Substitutions in a helical minibinder against an ATP synthase epsilon chain

A glycine, with no side chain to offer, sat in a beta strand of the site, directly beside a leucine. It belonged to the target, the ATP synthase epsilon chain of Candidatus Portiera aleyrodidarum, and the binder was an 88-residue design with three helices. All structures and binding effects described here were predicted by computation, and none was measured.

Target sequence: MNSIQCDIMSIDCLIFSKKIKQITAIGTEGELGVLSGHTPFITQLNSGPLIITHINNKKEIFYLDGGLIEVESNMISCLSYSIIKANEINEYELTKNINEAKVLIKEKSSTINYTRAIADISLAHSRLRTLKQFKTTLTNNA

Starting binder: MSEEKKKIVIQYMTVEDNFKPFANTWGKLSPDVDDEEKKEEVQEIIDEMKELFEEFLDELRAGASDEKLQRYVNALKDDFYELVRKVS

In silico complex, binder last:
Amino acid sequence: MNSIQCDIMSIDCLIFSKKIKQITAIGTEGELGVLSGHTPFITQLNSGPLIITHINNKKEIFYLDGGLIEVESNMISCLSYSIIKANEINEYELTKNINEAKVLIKEKSSTINYTRAIADISLAHSRLRTLKQFKTTLTNNA
Amino acid sequence: MSEEKKKIVIQYMTVEDNFKPFANTWGKLSPDVDDEEKKEEVQEIIDEMKELFEEFLDELRAGASDEKLQRYVNALKDDFYELVRKVS
């Protein structure tokens, strides 16, 4: 068997469910790849690209804001708080969201949970770094 | 994994995403906090949460029940609310 079932999910919905050849992602201890026959494991994923290699060898690229991957019984379950297809990323809206959060921090912390506003900016910067890495990966690919 | 377990794991990830930036920011700001009792209380909660995050992953890998996993997530949520309350 040269395929493995792959489900990619967010909080509310299944984003992707298909038999694939391989998944590649960034784990907490480095890049990982999973094909059919891989031993069971569970690990966290860093924010970044998640690359599907389809049976026909075409690649499909997603961005995820952190996540967790489980491999079990020739099945991949990938869970993420936020996941989108690479071609749907709107860099302009990400930059806008960062600027809006910065304005909220500059205003009085008494009107906003100070810690939450800082977390929002940190998360948005992580997403922008991930997007920049993905763009660099695309320009380096044939 | 089951649909219920997926929902529990997503709750875990949500708390972790909120906690990590908080803990980092606290590390930068706490030297300037004058209230030593508050500093100790906040740090104790942060340390407890770090342990709970690791224990959740260990239990998930061990195939723990949905009820046990949910208890970890509930403890994490309660700790995070307390953390936010103490610094507000």
């Amino acid at each position: 068997m040269n395929s493995i079932q792959c489900d990619i999910m967010s909080i509310d919905c299944l984003i992707f469910s298909k038999k694939i050849k391989q998944i590649t992602a960034i784990g907490t201890e480095g890049e990982l790849g999973v094909l059919s026959g891989h031993t069971p494991f569970i690990t966290q994923l860093n924010s970044g690209p998640l690359i599907i290699t389809h049976i026909n060898n075409k690649k499909e690229i997603f961005y995820l804001d952190g996540g967790l991957i489980e491999v079990e019984s020739n099945m991949i379950s990938c869970l993420s708080y936020s996941i989108i297809k690479a071609n749907e990323i709107n860099e302009y809206e990400l930059t806008k969201n960062i600027n809006e959060a910065k304005v909220l921090i500059k205003e009085k912390s008494s009107t906003i949970n100070y810690t939450r506003a800082i977390a929002d900016i940190s998360l948005a910067h992580s997403r922008l770094r991930t997007l920049k890495q993905f763009k660099t990966t695309l320009t380096n690919n044939a | 994994m089951s649909e219920e377990k997926k929902k529990i794991v997503i709750q875990y990830m949500t708390v972790e995403d909120n906690f990590k930036p908080f803990a980092n920011t606290w590390g930068k700001l706490s030297p300037d906090v004058d209230d030593e009792e508050k500093k100790e209380e906040v740090q104790e909660i942060i340390d407890e949460m770090k342990e709970l995050f690791e224990e959740f992953l260990d239990e998930l890998r061990a195939g723990a029940s949905d009820e046990k996993l949910q208890r970890y997530v509930n403890a994490l949520k309660d700790d995070f609310y307390e953390l936010v309350r103490k610094v507000s």

Each trial modified the best design so far, the incumbent, and only improvements were carried forward.

Trial 1 made K6Q in helix 1 of the starting binder, which had no reliable placement on the target. The predicted effect was inconsequential. Q6 was modelled against target M9 and L79, but those contacts brought no evident advantage.

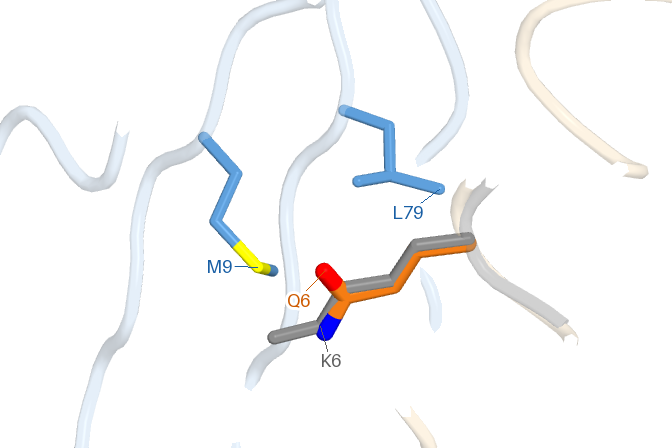
K6Q beside target M9 and L79, with the old binder laid onto the new pose (old side chain gray, new orange, target residues blue). Only one of the repeated predictions is pictured each time, with dashes for its possible hydrogen bonds; only those that persist from model to model count as bonds in the text.

Trial 2 made D17H further along helix 1, again with no dependable contacts for the old residue. The variant outperformed the start in predicted binding and became the incumbent. H17 lay against target Y81. A ring probably suited that tyrosine better, and removing a negative charge near target D65 may also have helped.

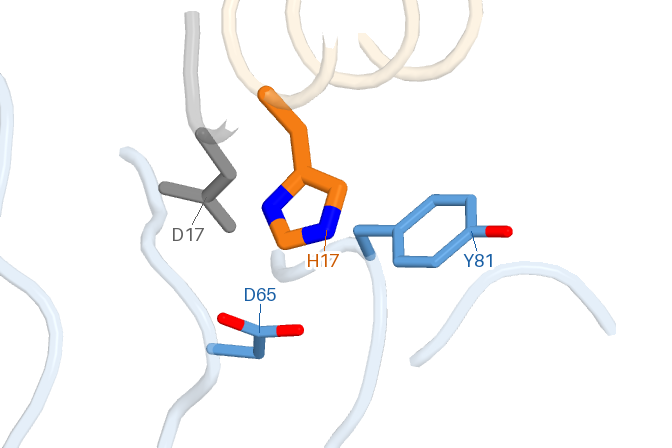
D17H with target D65 and Y81.

Trial 3 combined Y12M in helix 1 with A75V in helix 3. Y12 had hydrogen-bonded to target Q44, while A75 had no lasting contact. The variant was predicted to be neither stronger nor weaker. Neither new side chain engaged the target steadily, suggesting that the tyrosine's hydrogen bond was dispensable.

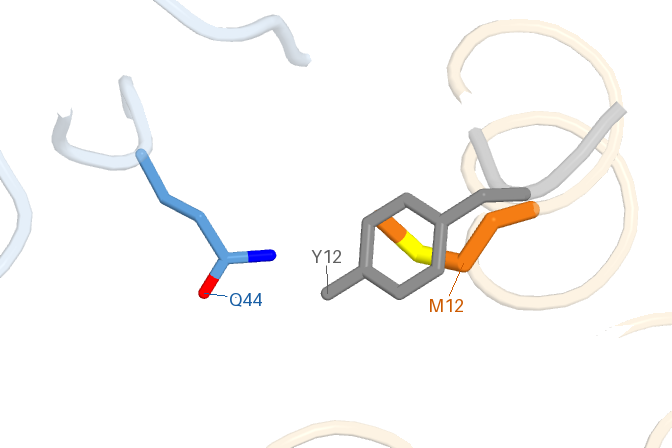
Y12M with target Q44.

Trial 4 made F22L, at a helix 1 position resting on target T115. In the model, this variant bound about as well as the incumbent. Leucine reached the same threonine, so an aromatic ring seemed unnecessary there.

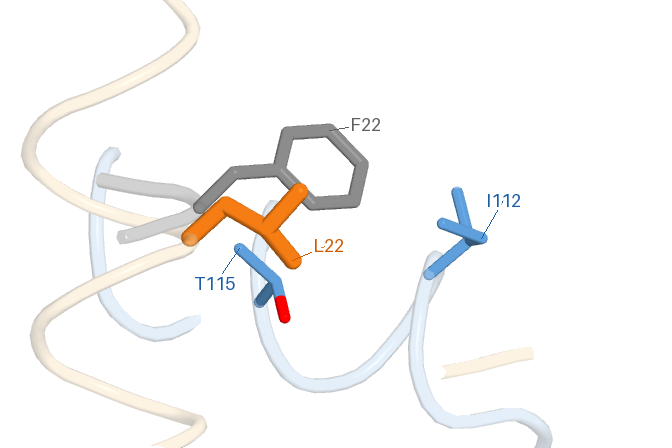
F22L with target I112 and T115.

Trial 5 made K6L, replacing a lysine that now lay against target M9. Swapping in leucine left a weaker predicted binder, with no reliable placement. Since glutamine had been tolerated in the starting design, this position may have preferred a flexible side chain with a polar tip.

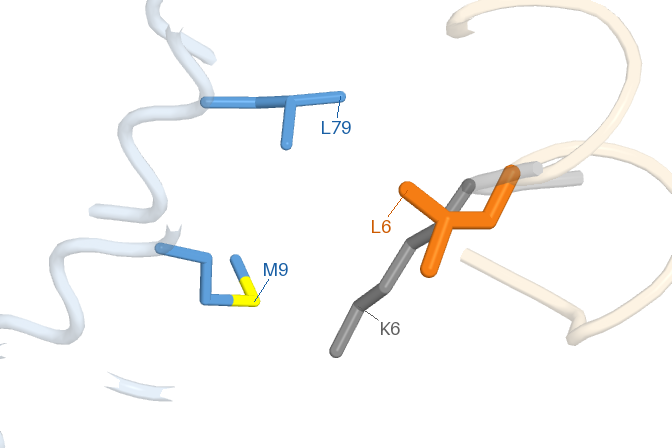
K6L with target M9 and L79.

Trial 6 paired I10R with M13A in helix 1. I10 had touched target I11, and M13 had covered target G67, L79 and S80. Predicted affinity was lower than the incumbent's, and the binder could no longer be placed with confidence. Either adding a charge against nonpolar surface or shortening the methionine could have been responsible.

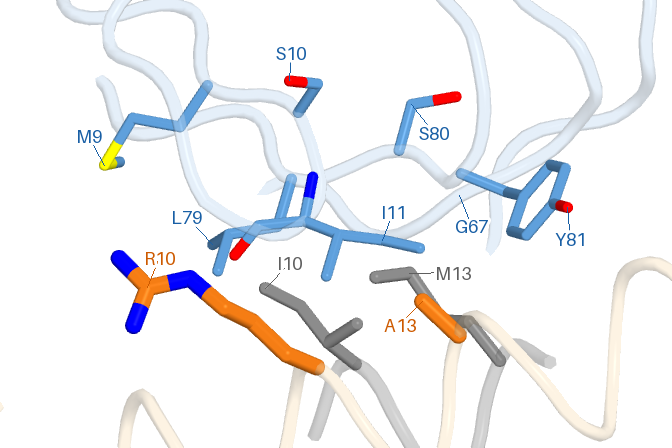
I10R and M13A with target M9, S10, I11, G67, L79, S80 and Y81.

Trial 7 made M13L alone, over that same patch of target G67, L79 and S80. The computed verdict was beneficial, and the leucine was kept. L13 retained those contacts and added target L68, while binder V9 settled against L68 too and Y12 against target Q44. The glycine presumably left a shallow hollow that a branched, less flexible side chain filled well.

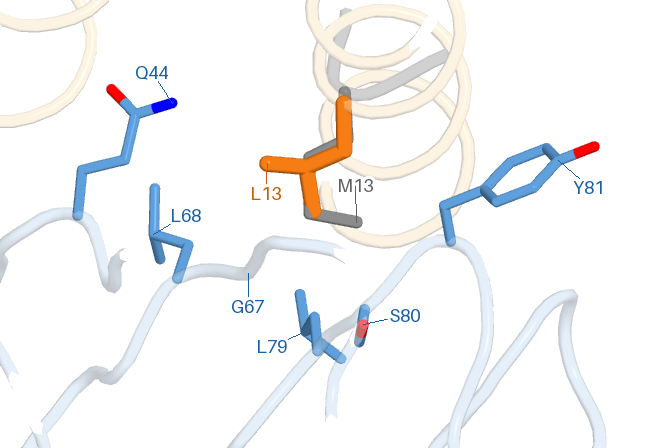
M13L with target Q44, G67, L68, L79, S80 and Y81.

Trial 8 made I10F, where isoleucine had touched only target I11. Its modelled binding surpassed the incumbent's, and it was carried forward. F10 spread across target M9, S10, I11 and L79. The broader nonpolar cover apparently outweighed the contacts lost between L13 and target L68 and between T25 and target T115.

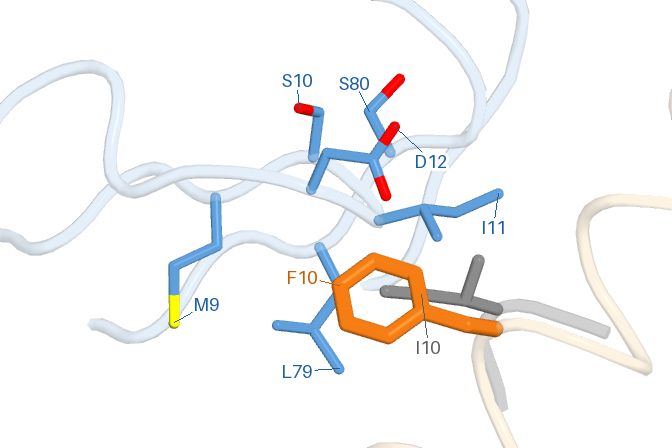
I10F with target M9, S10, I11, D12, L79 and S80.

Trial 9 combined L13D with L60F in helix 2. L13 had sat on target G67, L79 and S80, and L60 on target I42. This variant was by far the weaker binder in the prediction and had no dependable pose. Burying a carboxylate on a largely nonpolar patch would be costly, although the phenylalanine may have contributed.

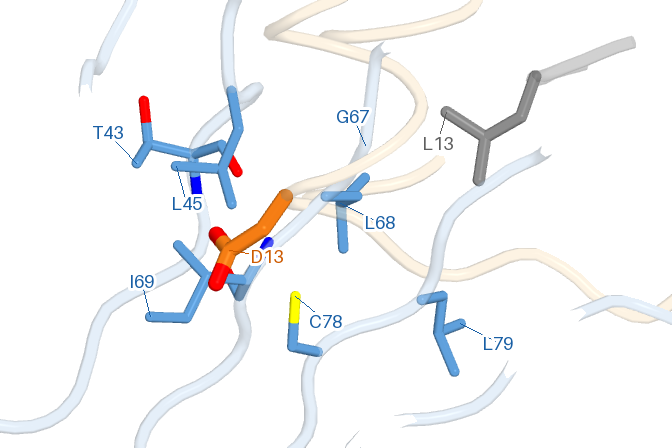
L13D laid onto the earlier design's pose, with target T43, L45, G67, L68, I69, C78 and L79.

Trial 10 put L57Q together with L60F, replacing helix 2 leucines that had touched target Q44 and I42, respectively. The variant was predicted to bind far worse. Yet Q57 hydrogen-bonded to target Q44, and F60 reached target I42 and L68, so the contacts did not explain the drop. L60F had now appeared in two large losses, but never alone.

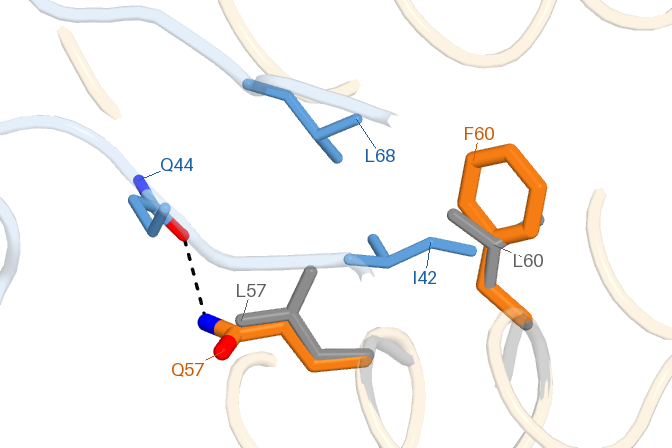
L57Q and L60F with target I42, Q44 and L68.

Trial 11 made H17R, where histidine had lain against target D65 and Y81. Putting in arginine left an about equally good predicted binder, so histidine stayed. R17 kept both contacts and formed a salt bridge with target D65. The costs of desolvating the charges and ordering a long side chain may have cancelled that gain.

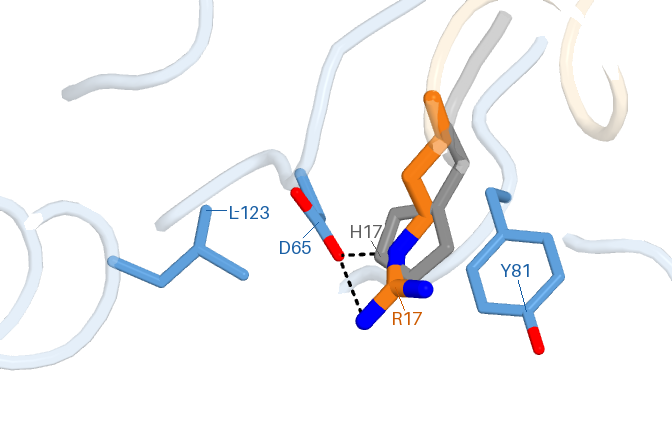
H17R with target D65, Y81 and L123.

Trial 12 joined L13A to H17F. The leucine had covered target G67, L79 and S80, and the histidine target D65 and Y81. Computed affinity was far lower, and no trustworthy pose emerged. Alanine probably left the hollow unfilled, and phenylalanine offered the target aspartate no polar partner, but their effects could not be separated.

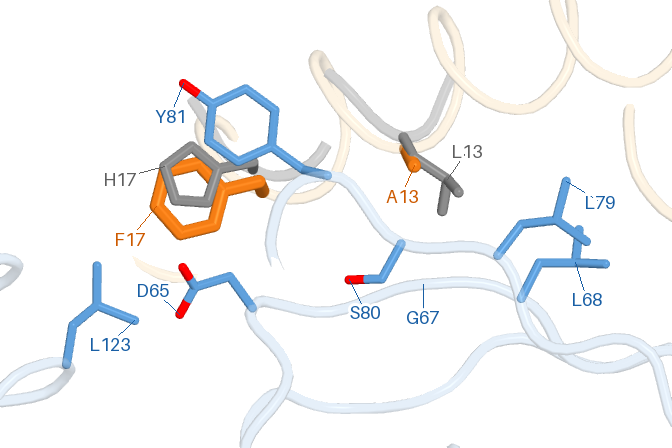
L13A and H17F with target D65, G67, L68, L79, S80, Y81 and L123.

Trial 13 combined Y12H with S88N at the binder's C terminus. Y12 had leaned on and hydrogen-bonded to target Q44, while S88 had grazed target I112. The pair made little predicted difference. N88 still only brushed that isoleucine, H12 made no steady contact, and binder L57 came away from target Q44. Again, the tyrosine's hold on that glutamine seemed to matter little.

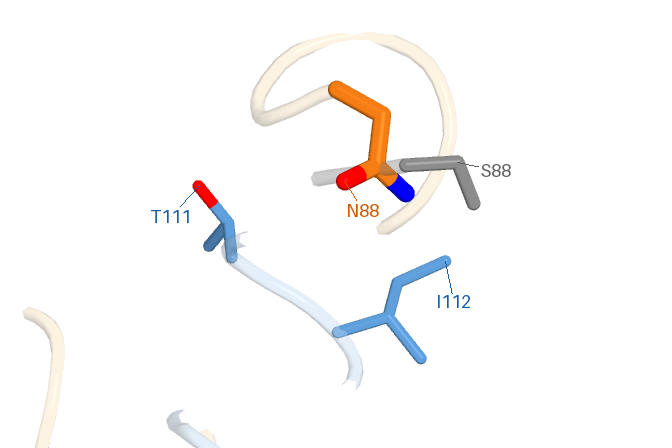
S88N with target T111 and I112.

Trial 14 made H17M, replacing the ring that met target D65 and Y81. The variant underperformed the incumbent in predicted binding. M17 kept only the tyrosine contact, and L13 lost target S80, although T25 regained target T115. With arginine tolerated and aspartate disfavored, the position appeared to need both packing and a hydrogen-bond donor for target D65.

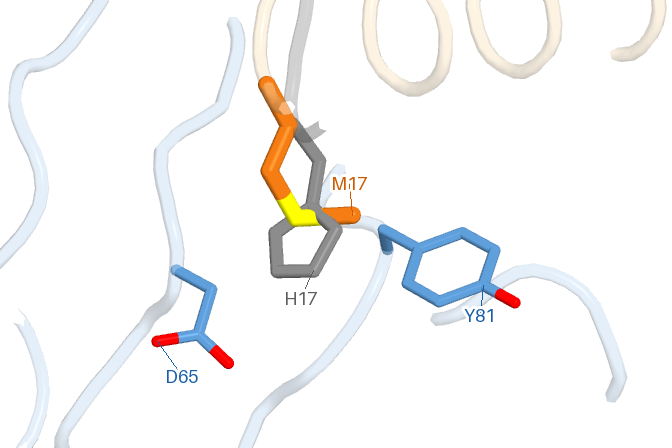
H17M with target D65 and Y81.

Trial 15 introduced N24I and K28I toward the end of helix 1, where neither polar residue had held a steady target contact. The variant was the stronger predicted binder and became the incumbent. I24 rested on target I118, while I28 skimmed target Y114 and I118. Binder T25 gained packing against target T115 as F22 lost it. Extending the nonpolar face along the target helix probably helped, though neither substitution was tested alone.

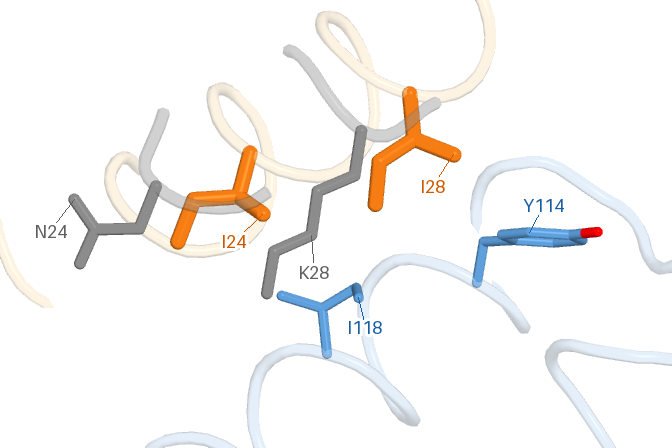
N24I and K28I with target Y114 and I118.

Trial 16 made I24L, at the position now touching target I118. It bound about the same in the model, and isoleucine stayed. L24 kept that contact and F22 returned to target T115, suggesting that the exact branching mattered little.

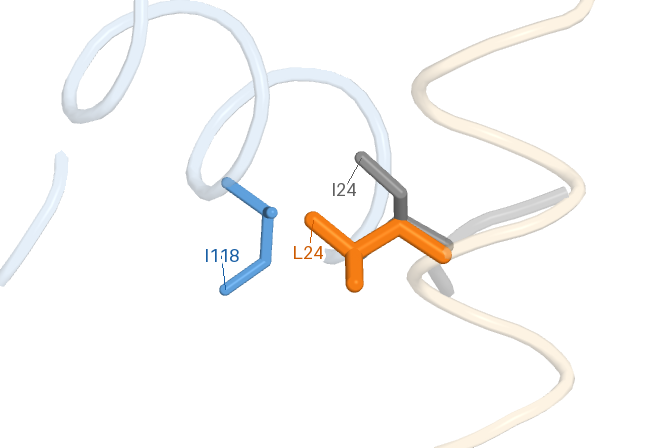
I24L with target I118.

Trial 17 paired L13F with T25S in helix 1. L13 had covered target G67, L79 and S80, while T25 had touched target Y114 and T115 and hydrogen-bonded to the latter. The swap left a weaker predicted binder. F13 added target L68 and Y81, and S25 kept the threonine's contacts while adding hydrogen bonds to the backbone of target T111 and T115. Binder M1 and F22 gained contacts too, but K6 lost target L79, V9 lost target L68, and Y12 lost its hydrogen bond to target Q44. The larger ring may have shifted helix 1, though a cost from the serine could not be excluded.

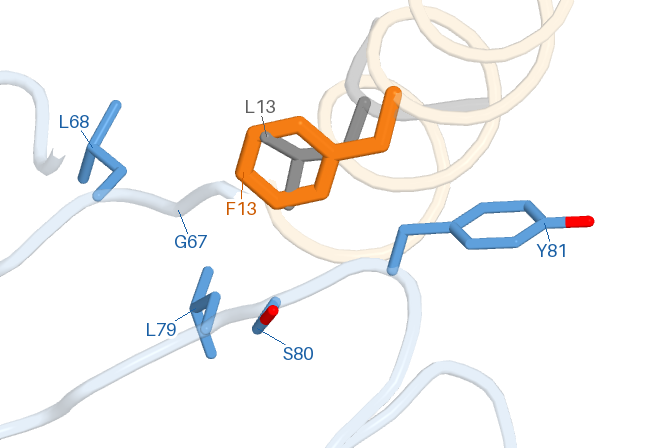
L13F with target G67, L68, L79, S80 and Y81.

The best design overall came from trial 15 and carried I10F, M13L, D17H, N24I and K28I. Its predicted binding was far better than the start's, and its interface was modelled with confidence.

Final binder: MSEEKKKIVFQYLTVEHNFKPFAITWGILSPDVDDEEKKEEVQEIIDEMKELFEEFLDELRAGASDEKLQRYVNALKDDFYELVRKVS

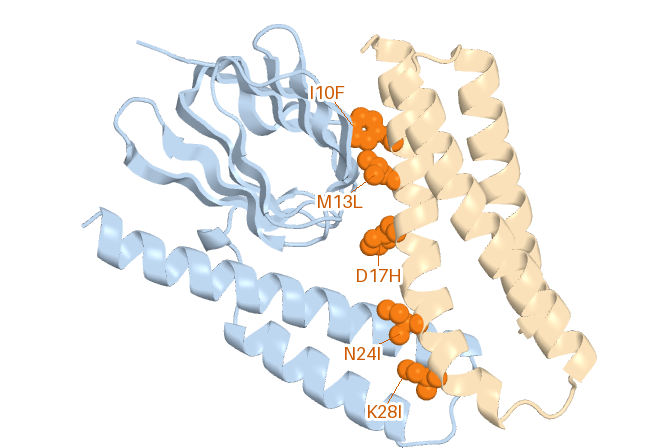
The whole final complex, with the target pale blue, the binder pale orange and the side chains that differ from the start as orange spheres.

The predictions favored a binder that laid helix 1 across the target's strands and on to its helical segment. Binder positions 10, 13 and 17 had the clearest support. Position 10 did best with an aromatic ring over target M9, I11 and L79, and position 13 with leucine over target G67. Position 17 suited histidine or arginine, which could meet both target Y81 and D65. Nonpolar residues at binder positions 24 and 28 were favored as a pair near target I118, with either isoleucine or leucine at 24. Helix 2 added leucines at 57 and 60 against target Q44 and I42, while binder positions 12, 22, 75 and 88 tolerated the substitutions tried.

The predictions argued against leucine at binder position 6 and against aspartate or methionine at 17. With less certainty, because each came with another substitution, they also disfavored arginine at 10, alanine, aspartate or phenylalanine at 13, phenylalanine at 17 or 60, serine at 25 and glutamine at 57. Side chains matched to the local size and polarity of the target were a better guide to predicted affinity than added contacts alone.